The target is an archaeal CBS domain-containing protein.

Target sequence: MSKPVITVSKDASIFEAVKLMDNHNIGDVPIVEDDKPVGIITERDILRKVVRKEIDIHNTKVTKIMTKNPVTVSHKASLLEVTRIMSKNNFRRLLVVKKKKLIGIVTAKDIITMMSA

Starting binder: DNVTLDEFLRLARAFLNAARSHGNSDPSKIIKRVEKEAKANGVSKKELAELFNNLYRIGEGVVKDDSGDGDEEARRAFERFKEFYYAFMSQ

Predicted starting complex, target first:
């Protein structure tokens, strides 16, 4: 949980985001402006919004397909608060912020797989 | 300031350890250990029940929505959780 969050700027191409997903073996890449989250893009977004529609990943910015205004939680949020937000809103991911700056990501899959450890 | 993340990990591990401490273990003893750990972290019995209900819904969503295939690790984790969840809610 102390790893740097891999992000791209709002001006990045979809290809740059895909490269980061591949190079770092991650399924979600937040889009930031001055370290503040403005969106998020996932492997599912790539499949559904890019590959099936044959979008030019080199000349199209992440902002065209990203989920805007991703939901965030404070780094001090309790587990109850996180699970409350996820279950009520059917969210599969939450961005963790400290002083409005992105510091991490919590996913529903992380929660469930942690339950098997 | 990772205290909240540490609480998340501790509660998840305490739950999993309680669920895995079986064999000849009495279900009520497992539940008491989980309640004791929750109390130590400032979680009331009502809040603990809400947490487990939330986890159940989250787990259902993960297993159901995962591209129709589902992550086998997540599926197994959810099946173990469901057994404990039903035992917990039945008391």
């Amino acid at each position: 949980m102390s790893k740097p969050v891999i992000t791209v700027s709002k001006d990045a191409s979809i290809f740059e985001a895909v490269k980061l997903m591949d190079n770092h073996n991650i399924g979600d890449v937040p889009i930031v402006e001055d370290d503040k989250p403005v969106g998020i893009i996932t492997e599912r977004d790539i499949l559904r919004k890019v590959v099936r529609k044959e979008i030019d990943i080199h000349n199209t910015k992440v902002t065209k397909i990203m989920t805007k205004n991703p939901v965030t939680v404070s780094h001090k949020a309790s587990l109850l608060e996180v699970t409350r937000i996820m279950s009520k809103n059917n969210f599969r991911r939450l961005l963790v912020v400290k002083k409005k700056k992105l510091i991490g990501i919590v996913t529903a899959k992380d929660i469930i797989t942690m339950m098997s450890a | 300031d990772n205290v909240t993340l540490d609480e998340f990990l501790r509660l998840a591990r305490a739950f999993l350890n309680a669920a895995r401490s079986h064999g000849n273990s009495d279900p009520s003893k497992i539940i008491k250990r989980v309640e004791k750990e929750a109390k130590a972290n400032g979680v009331s019995k009502k809040e603990l029940a809400e947490l487990f209900n939330n986890l159940y819904r989250i787990g259902e969503g993960v297993v159901k929505d995962d591209s129709g295939d589902g992550d086998e690790e997540a599926r197994r984790a959810f099946e173990r959780f469901k057994e404990f969840y039903y035992a917990f809610m039945s008391q």

All structures and binding outcomes here are computed predictions; none has been measured.

Is binding impaired by L9F+L16M in the starting binder?

Prediction: No, it's preserved. In the binder's first helix, Leu9 rests on target Met114, and the larger Phe9 also reaches Met1 and Ile111. Binder Met16 keeps leucine's contact with target Met115 but gives up Ser116. The extra hydrophobic contact brings no net benefit, so the starting binder remains the parent, the best design so far.

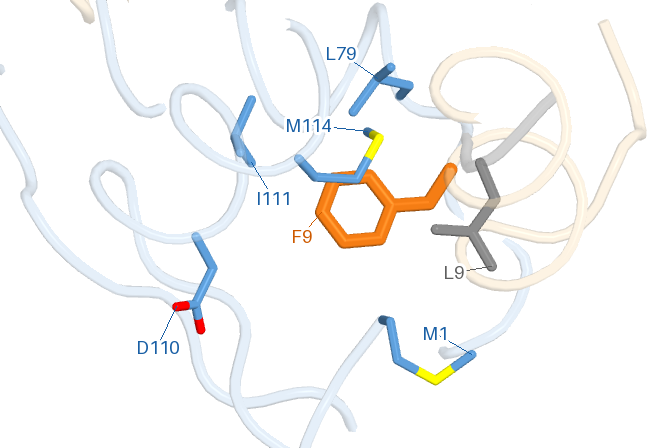
L9F near target Met1, Ile111 and Met114, with the old side chain gray, the new one orange and target residues blue. These views use one predicted model apiece and draw its polar contacts as dashes; some don't hold up in repeat predictions, and the text doesn't count them.

Does F8H+L55F do anything to binding at all?

Prediction: Not really, it's neutral. Binder His8 still meets target Leu79 and adds Ser78. In the third helix, binder Phe55 extends beyond target Thr83 to Leu79, Ile111, Met114 and Met115. Contacts with target Ile112 and Thr113 disappear elsewhere, perhaps cancelling the gain.

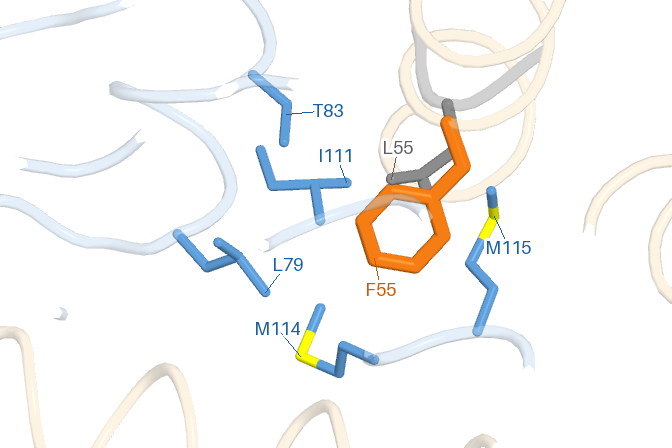
L55F among target Leu79, Thr83, Ile111, Met114 and Met115.

Is F8Q+A74L harmful or helpful to the complex with the target?

Prediction: Neither; roughly neutral. Binder position 8 trades target Leu79 for Ser78. In the fourth helix, binder Ala74 only grazes the target, whereas Leu74 lies against its Lys109 and Ile112. The ring at position 8 appears dispensable in this parent.

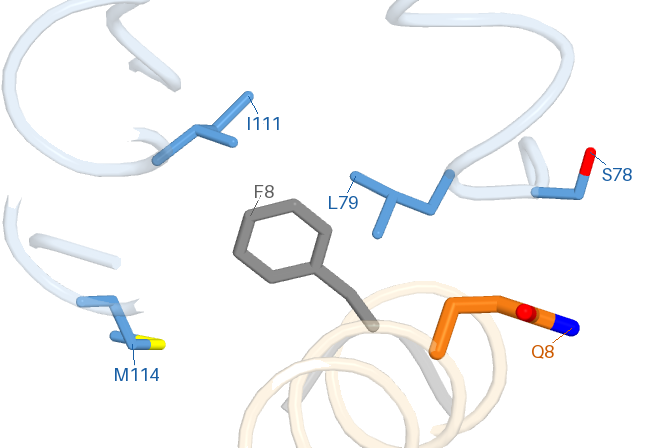
F8Q beside target Ser78, Leu79, Ile111 and Met114.

Is binding impaired by D1I+L51T?

Prediction: No, it's preserved. The binder's first residue loses a faint contact with target Lys76. At position 51, in its third helix, threonine keeps target Leu79 and Leu80 but lets go of Thr83. Its methyl group may supply enough of leucine's hydrophobic surface.

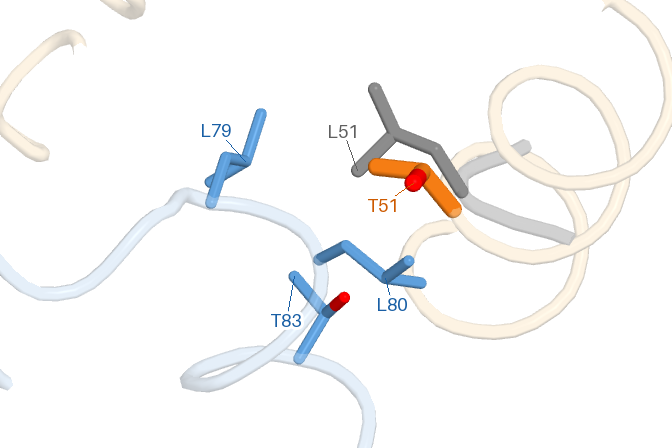
L51T facing target Leu79, Leu80 and Thr83.

Does E50N+I58T do anything to binding?

Prediction: Yes, it weakens it greatly, and no reliable binding arrangement emerges. In the parent's third helix, Glu50 forms a salt bridge with target Arg84, while Ile58 nestles among target Thr83, Met86, Ser87, Ala108 and Ile112. The design removes both a charge and hydrophobic bulk, and either loss could be responsible.

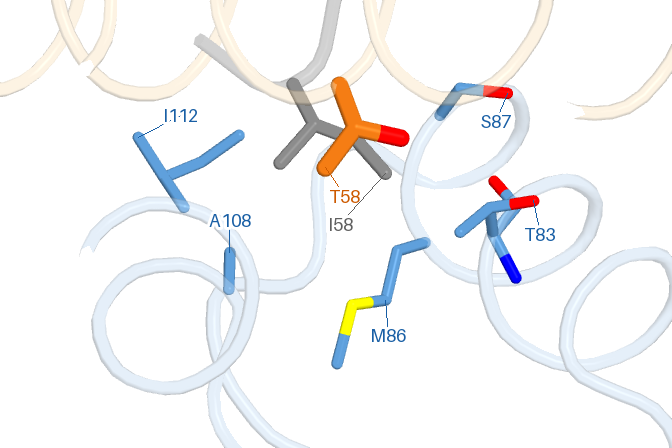
I58T amid target Thr83, Met86, Ser87, Ala108 and Ile112.

Is E47T+I58Q harmful or helpful to the complex?

Prediction: Very harmful. The binder can no longer be placed with confidence. The parent's Glu47 leans on target Leu80 and may matter, but this design and the previous one both put a polar residue at binder position 58. The patch around target Met86 and Ala108 probably needs a nonpolar partner.

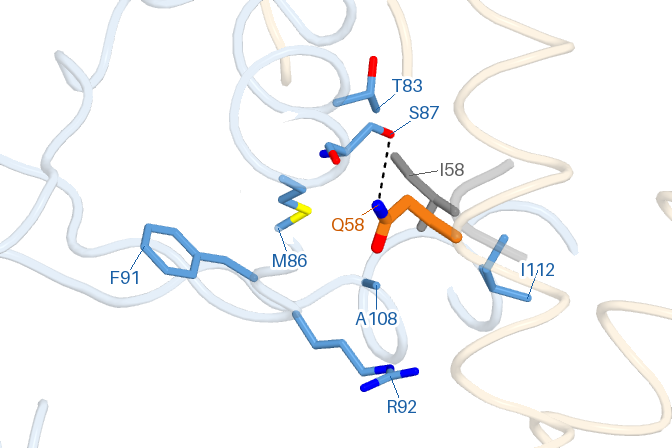
I58Q with target Met86, Phe91, Arg92, Ala108 and Ile112.

Is binding impaired by N54S+L55F?

Prediction: Yes, severely, leaving the binder's position uncertain. The parent's Asn54 hydrogen-bonds to target Thr83 and Ser87, and its Leu55 also touches Thr83. Since L55F is tolerated alongside F8H, suspicion falls on serine, which may be too short to make those bonds.

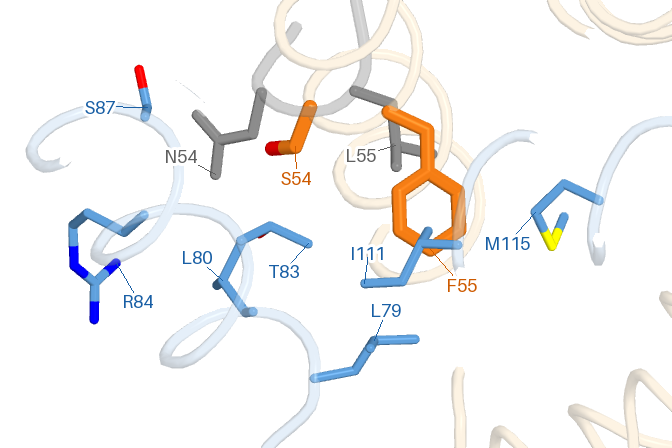
N54S+L55F near target Thr83, Ser87, Ile111 and Met115.

Does L51E+D65E have any effect on binding?

Prediction: Yes, it weakens it drastically, with no dependable model of the complex. Binder Leu51 normally covers target Leu79, Leu80 and Thr83, while binder Asp65 merely brushes target Arg92. Pressing a charge against two leucines is the likelier problem, given that uncharged threonine is accepted there.

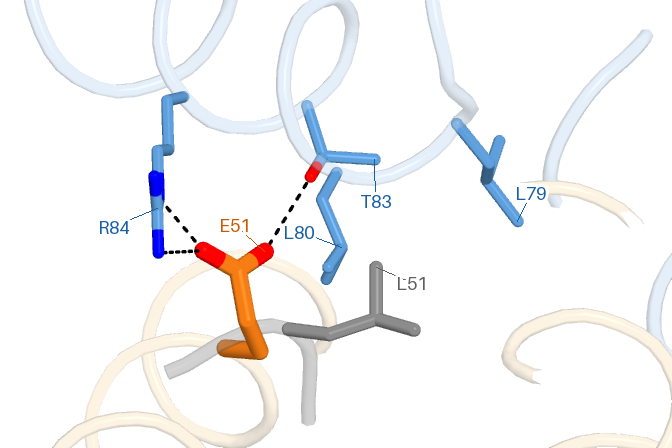
L51E opposite target Leu79, Leu80, Thr83 and Arg84.

Is N2S+T4V harmful or helpful to the complex?

Prediction: Helpful. Binder Ser2 lightly touches target His75, where Asn2 has no lasting contact. Binder Val4 settles against target Lys76, which Thr4 only skims, and binder Leu5 now meets target Met1. Swapping a hydroxyl for a methyl may seat the start of the first helix better, though neither mutation is tested alone. This design becomes the parent.

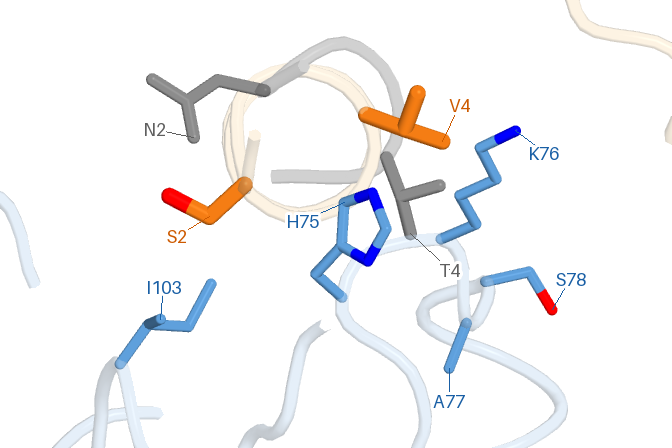
N2S+T4V alongside target His75, Lys76 and Ala77.

Is binding impaired by L5F+L55I?

Prediction: Not at all; it's enhanced. Binder position 5 leaves target Met1 for Leu79 and Val106, hydrophobic partners suited to a phenyl ring. Binder Leu55 contacts target Met115 in this parent, and Ile55 adds Ile111. Either gain might outweigh the lost contact between binder Val62 and target Lys109. Both mutations are carried forward.

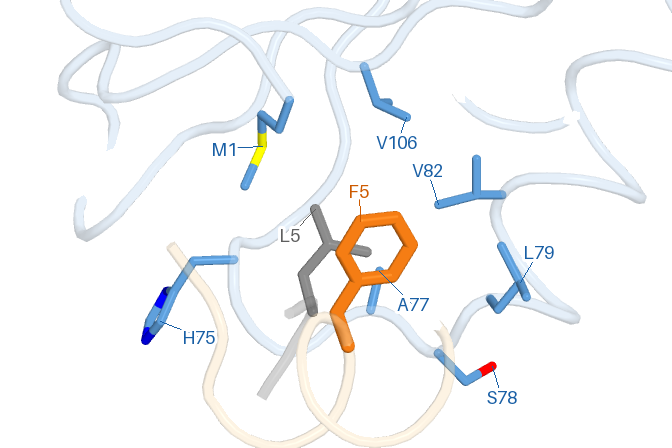
L5F near target Met1, Leu79, Val82 and Val106.

Does S2T+D65T do anything to binding at all?

Prediction: Not really, it's neutral. The binder loses Ser2's hydrogen bond to the backbone of target His75 and Asp65's salt bridge to target Arg92, both present in this parent. Binder Val4 picks up His75, which may compensate, or those polar links may simply contribute little. The parent stays.

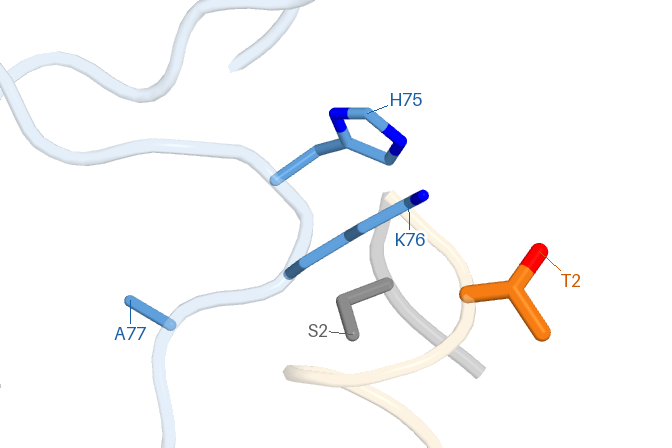
S2T next to target His75, Lys76 and Ala77.

Is I55L+I58K harmful or helpful to the complex?

Prediction: Very harmful, with no trustworthy placement of the binder. I55L only restores the starting leucine, near target Met115. The stronger suspect is binder Lys58, which would bring a charge to the largely nonpolar site around target Met86, Ala108 and Ile112, echoing the threonine and glutamine designs.

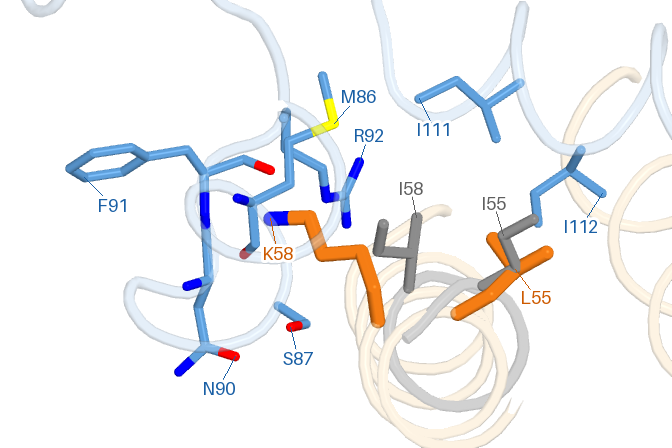
I55L+I58K superimposed on the parent complex, near target Met86, Ser87, Ile111 and Ile112.

Is binding impaired by L51R+D71E?

Prediction: Yes, badly, and the new contacts cannot be trusted. Asp71, in a binder loop, pairs with target Lys109, and glutamate at least retains that charge. Arginine replacing binder Leu51 would face target Leu79 and Leu80. Taken with L51E, this suggests that the site rejects charge of either sign.

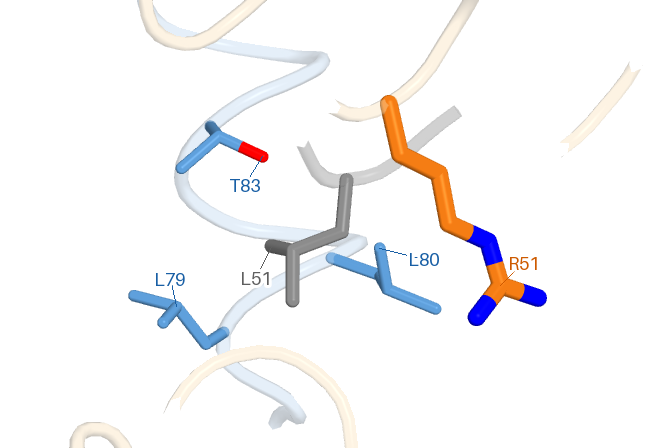
L51R facing target Leu79, Leu80 and Thr83.

Does F8M+A77S do anything to binding?

Prediction: Yes, it strengthens it greatly. Where binder Phe8 contacts only target Leu79, flexible Met8 also reaches Met1, Asp110, Ile111 and Met114. Binder Ser77 keeps alanine's contact with target Thr113, drops Ile112 and hydrogen-bonds to Ser116. Elsewhere, binder Val4 gains a backbone hydrogen bond with target Ala77, while binder Asn54 loses its bond to Ser87. A snugger first helix and the new hydroxyl could both contribute, and the pair passes into the new parent.

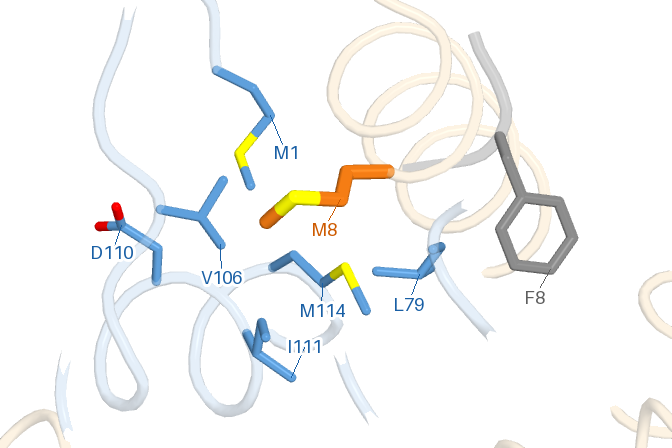
F8M, with the earlier binder overlaid on the new complex, among target Met1, Leu79, Asp110, Ile111 and Met114.

Is E7N+A74V harmful or helpful to the complex?

Prediction: Harmful. Binder Glu7 lies against target Ser78 and hydrogen-bonds to the backbone of Leu79; the shorter Asn7 holds no stable contact. Binder Val74 presses on target Lys109, Ile112 and Thr113, which alanine hardly reaches. The binder shifts, and its Val3 releases target His75, Lys76 and Ala77, plausibly because Glu7 no longer anchors that end. Neither mutation is kept.

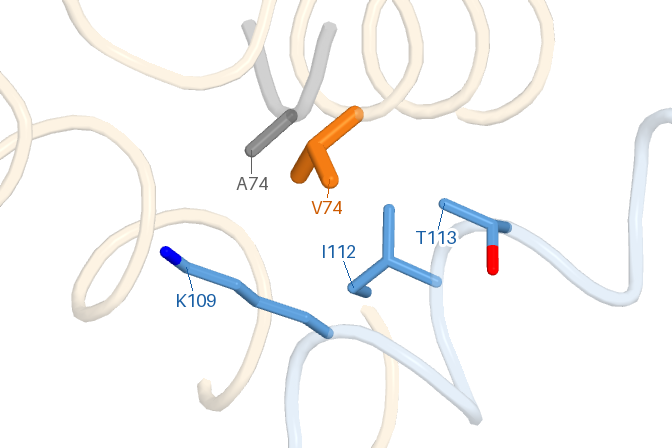
A74V, as paired with E7N, beside target Lys109, Ile112 and Thr113.

Is binding impaired by D65E+A74V?

Prediction: No, it's preserved. Binder Glu65 maintains aspartate's salt bridge to target Arg92, and binder Val74 firms up contact with target Lys109 and Ile112 to no net advantage. The parent stays, but this tolerance points further toward E7N and L51E as the causes of their designs' setbacks.

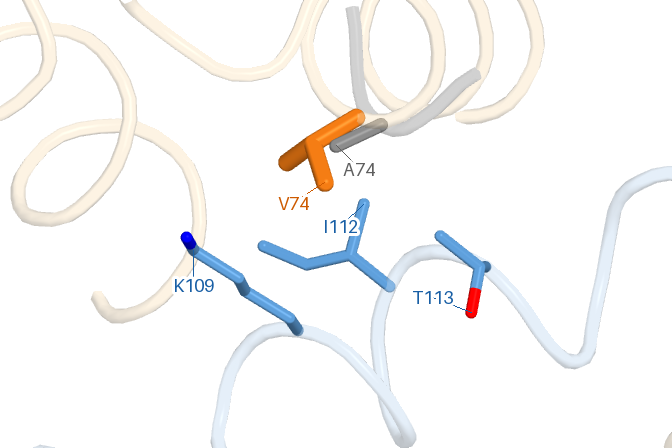
A74V, as paired with D65E, beside target Lys109, Ile112 and Thr113.

Does G59F+F78W have any effect on binding?

Prediction: Yes, it weakens it sharply. Binder Gly59 and Phe78 both graze target Ile112; Phe59 makes fuller contact, while Trp78 makes none that lasts. Distant contacts from binder Val3, Val4 and Phe5 also slip. The local contacts don't explain so large a drop, though the added bulk may crowd the binder's own helices. The parent is retained.

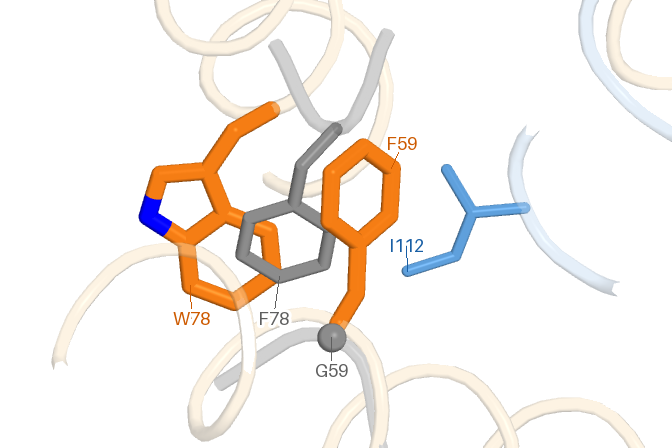
G59F+F78W near target Ile112.

The best design overall carries N2S+T4V+L5F+F8M+L55I+A77S and is predicted to bind far better than the starting binder, with a confidently modelled interface.

Final sequence: DSVVFDEMLRLARAFLNAARSHGNSDPSKIIKRVEKEAKANGVSKKELAELFNNIYRIGEGVVKDDSGDGDEEARRSFERFKEFYYAFMSQ

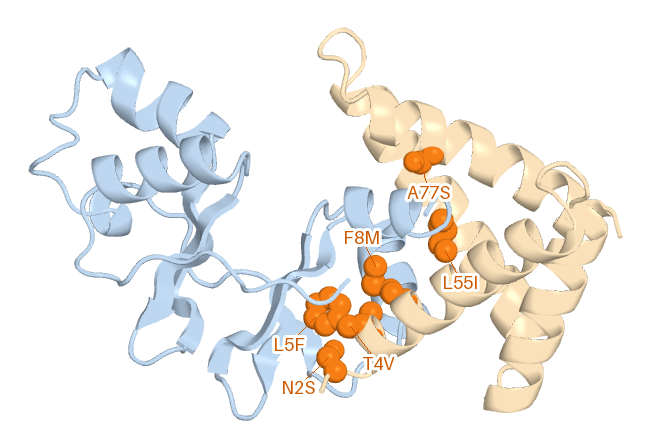
The final complex, with the target pale blue, the binder pale orange and side chains that differ from the start as orange spheres.

What, then, does this target want from a binder? The predictions favor a third helix with hydrophobic Ile58 against target Met86 and Ala108, and an uncharged residue such as Leu51 over target Leu79 and Leu80. Between them, binder Asn54 hydrogen-bonds to target Thr83, and binder Ile55 meets target Ile111 and Met115. Binder Glu50, paired with target Arg84, is prudent to keep.

In the first helix, they favor nonpolar side chains: binder Val4 and Phe5 around target Val106, and binder Met8 spanning target Leu79, Ile111 and Met114, with binder Glu7 reaching the target's backbone. In the fourth helix, binder Ser77 offers a hydroxyl to target Ser116. Binder positions 65 and 74 are more forgiving.

Because the mutations come in pairs, these individual roles remain inferences. Within that limit, the predictions argue against polar or charged residues at binder position 58, charge at 51, shorter side chains at 7 and 54, and added bulk at 59 and 78 together.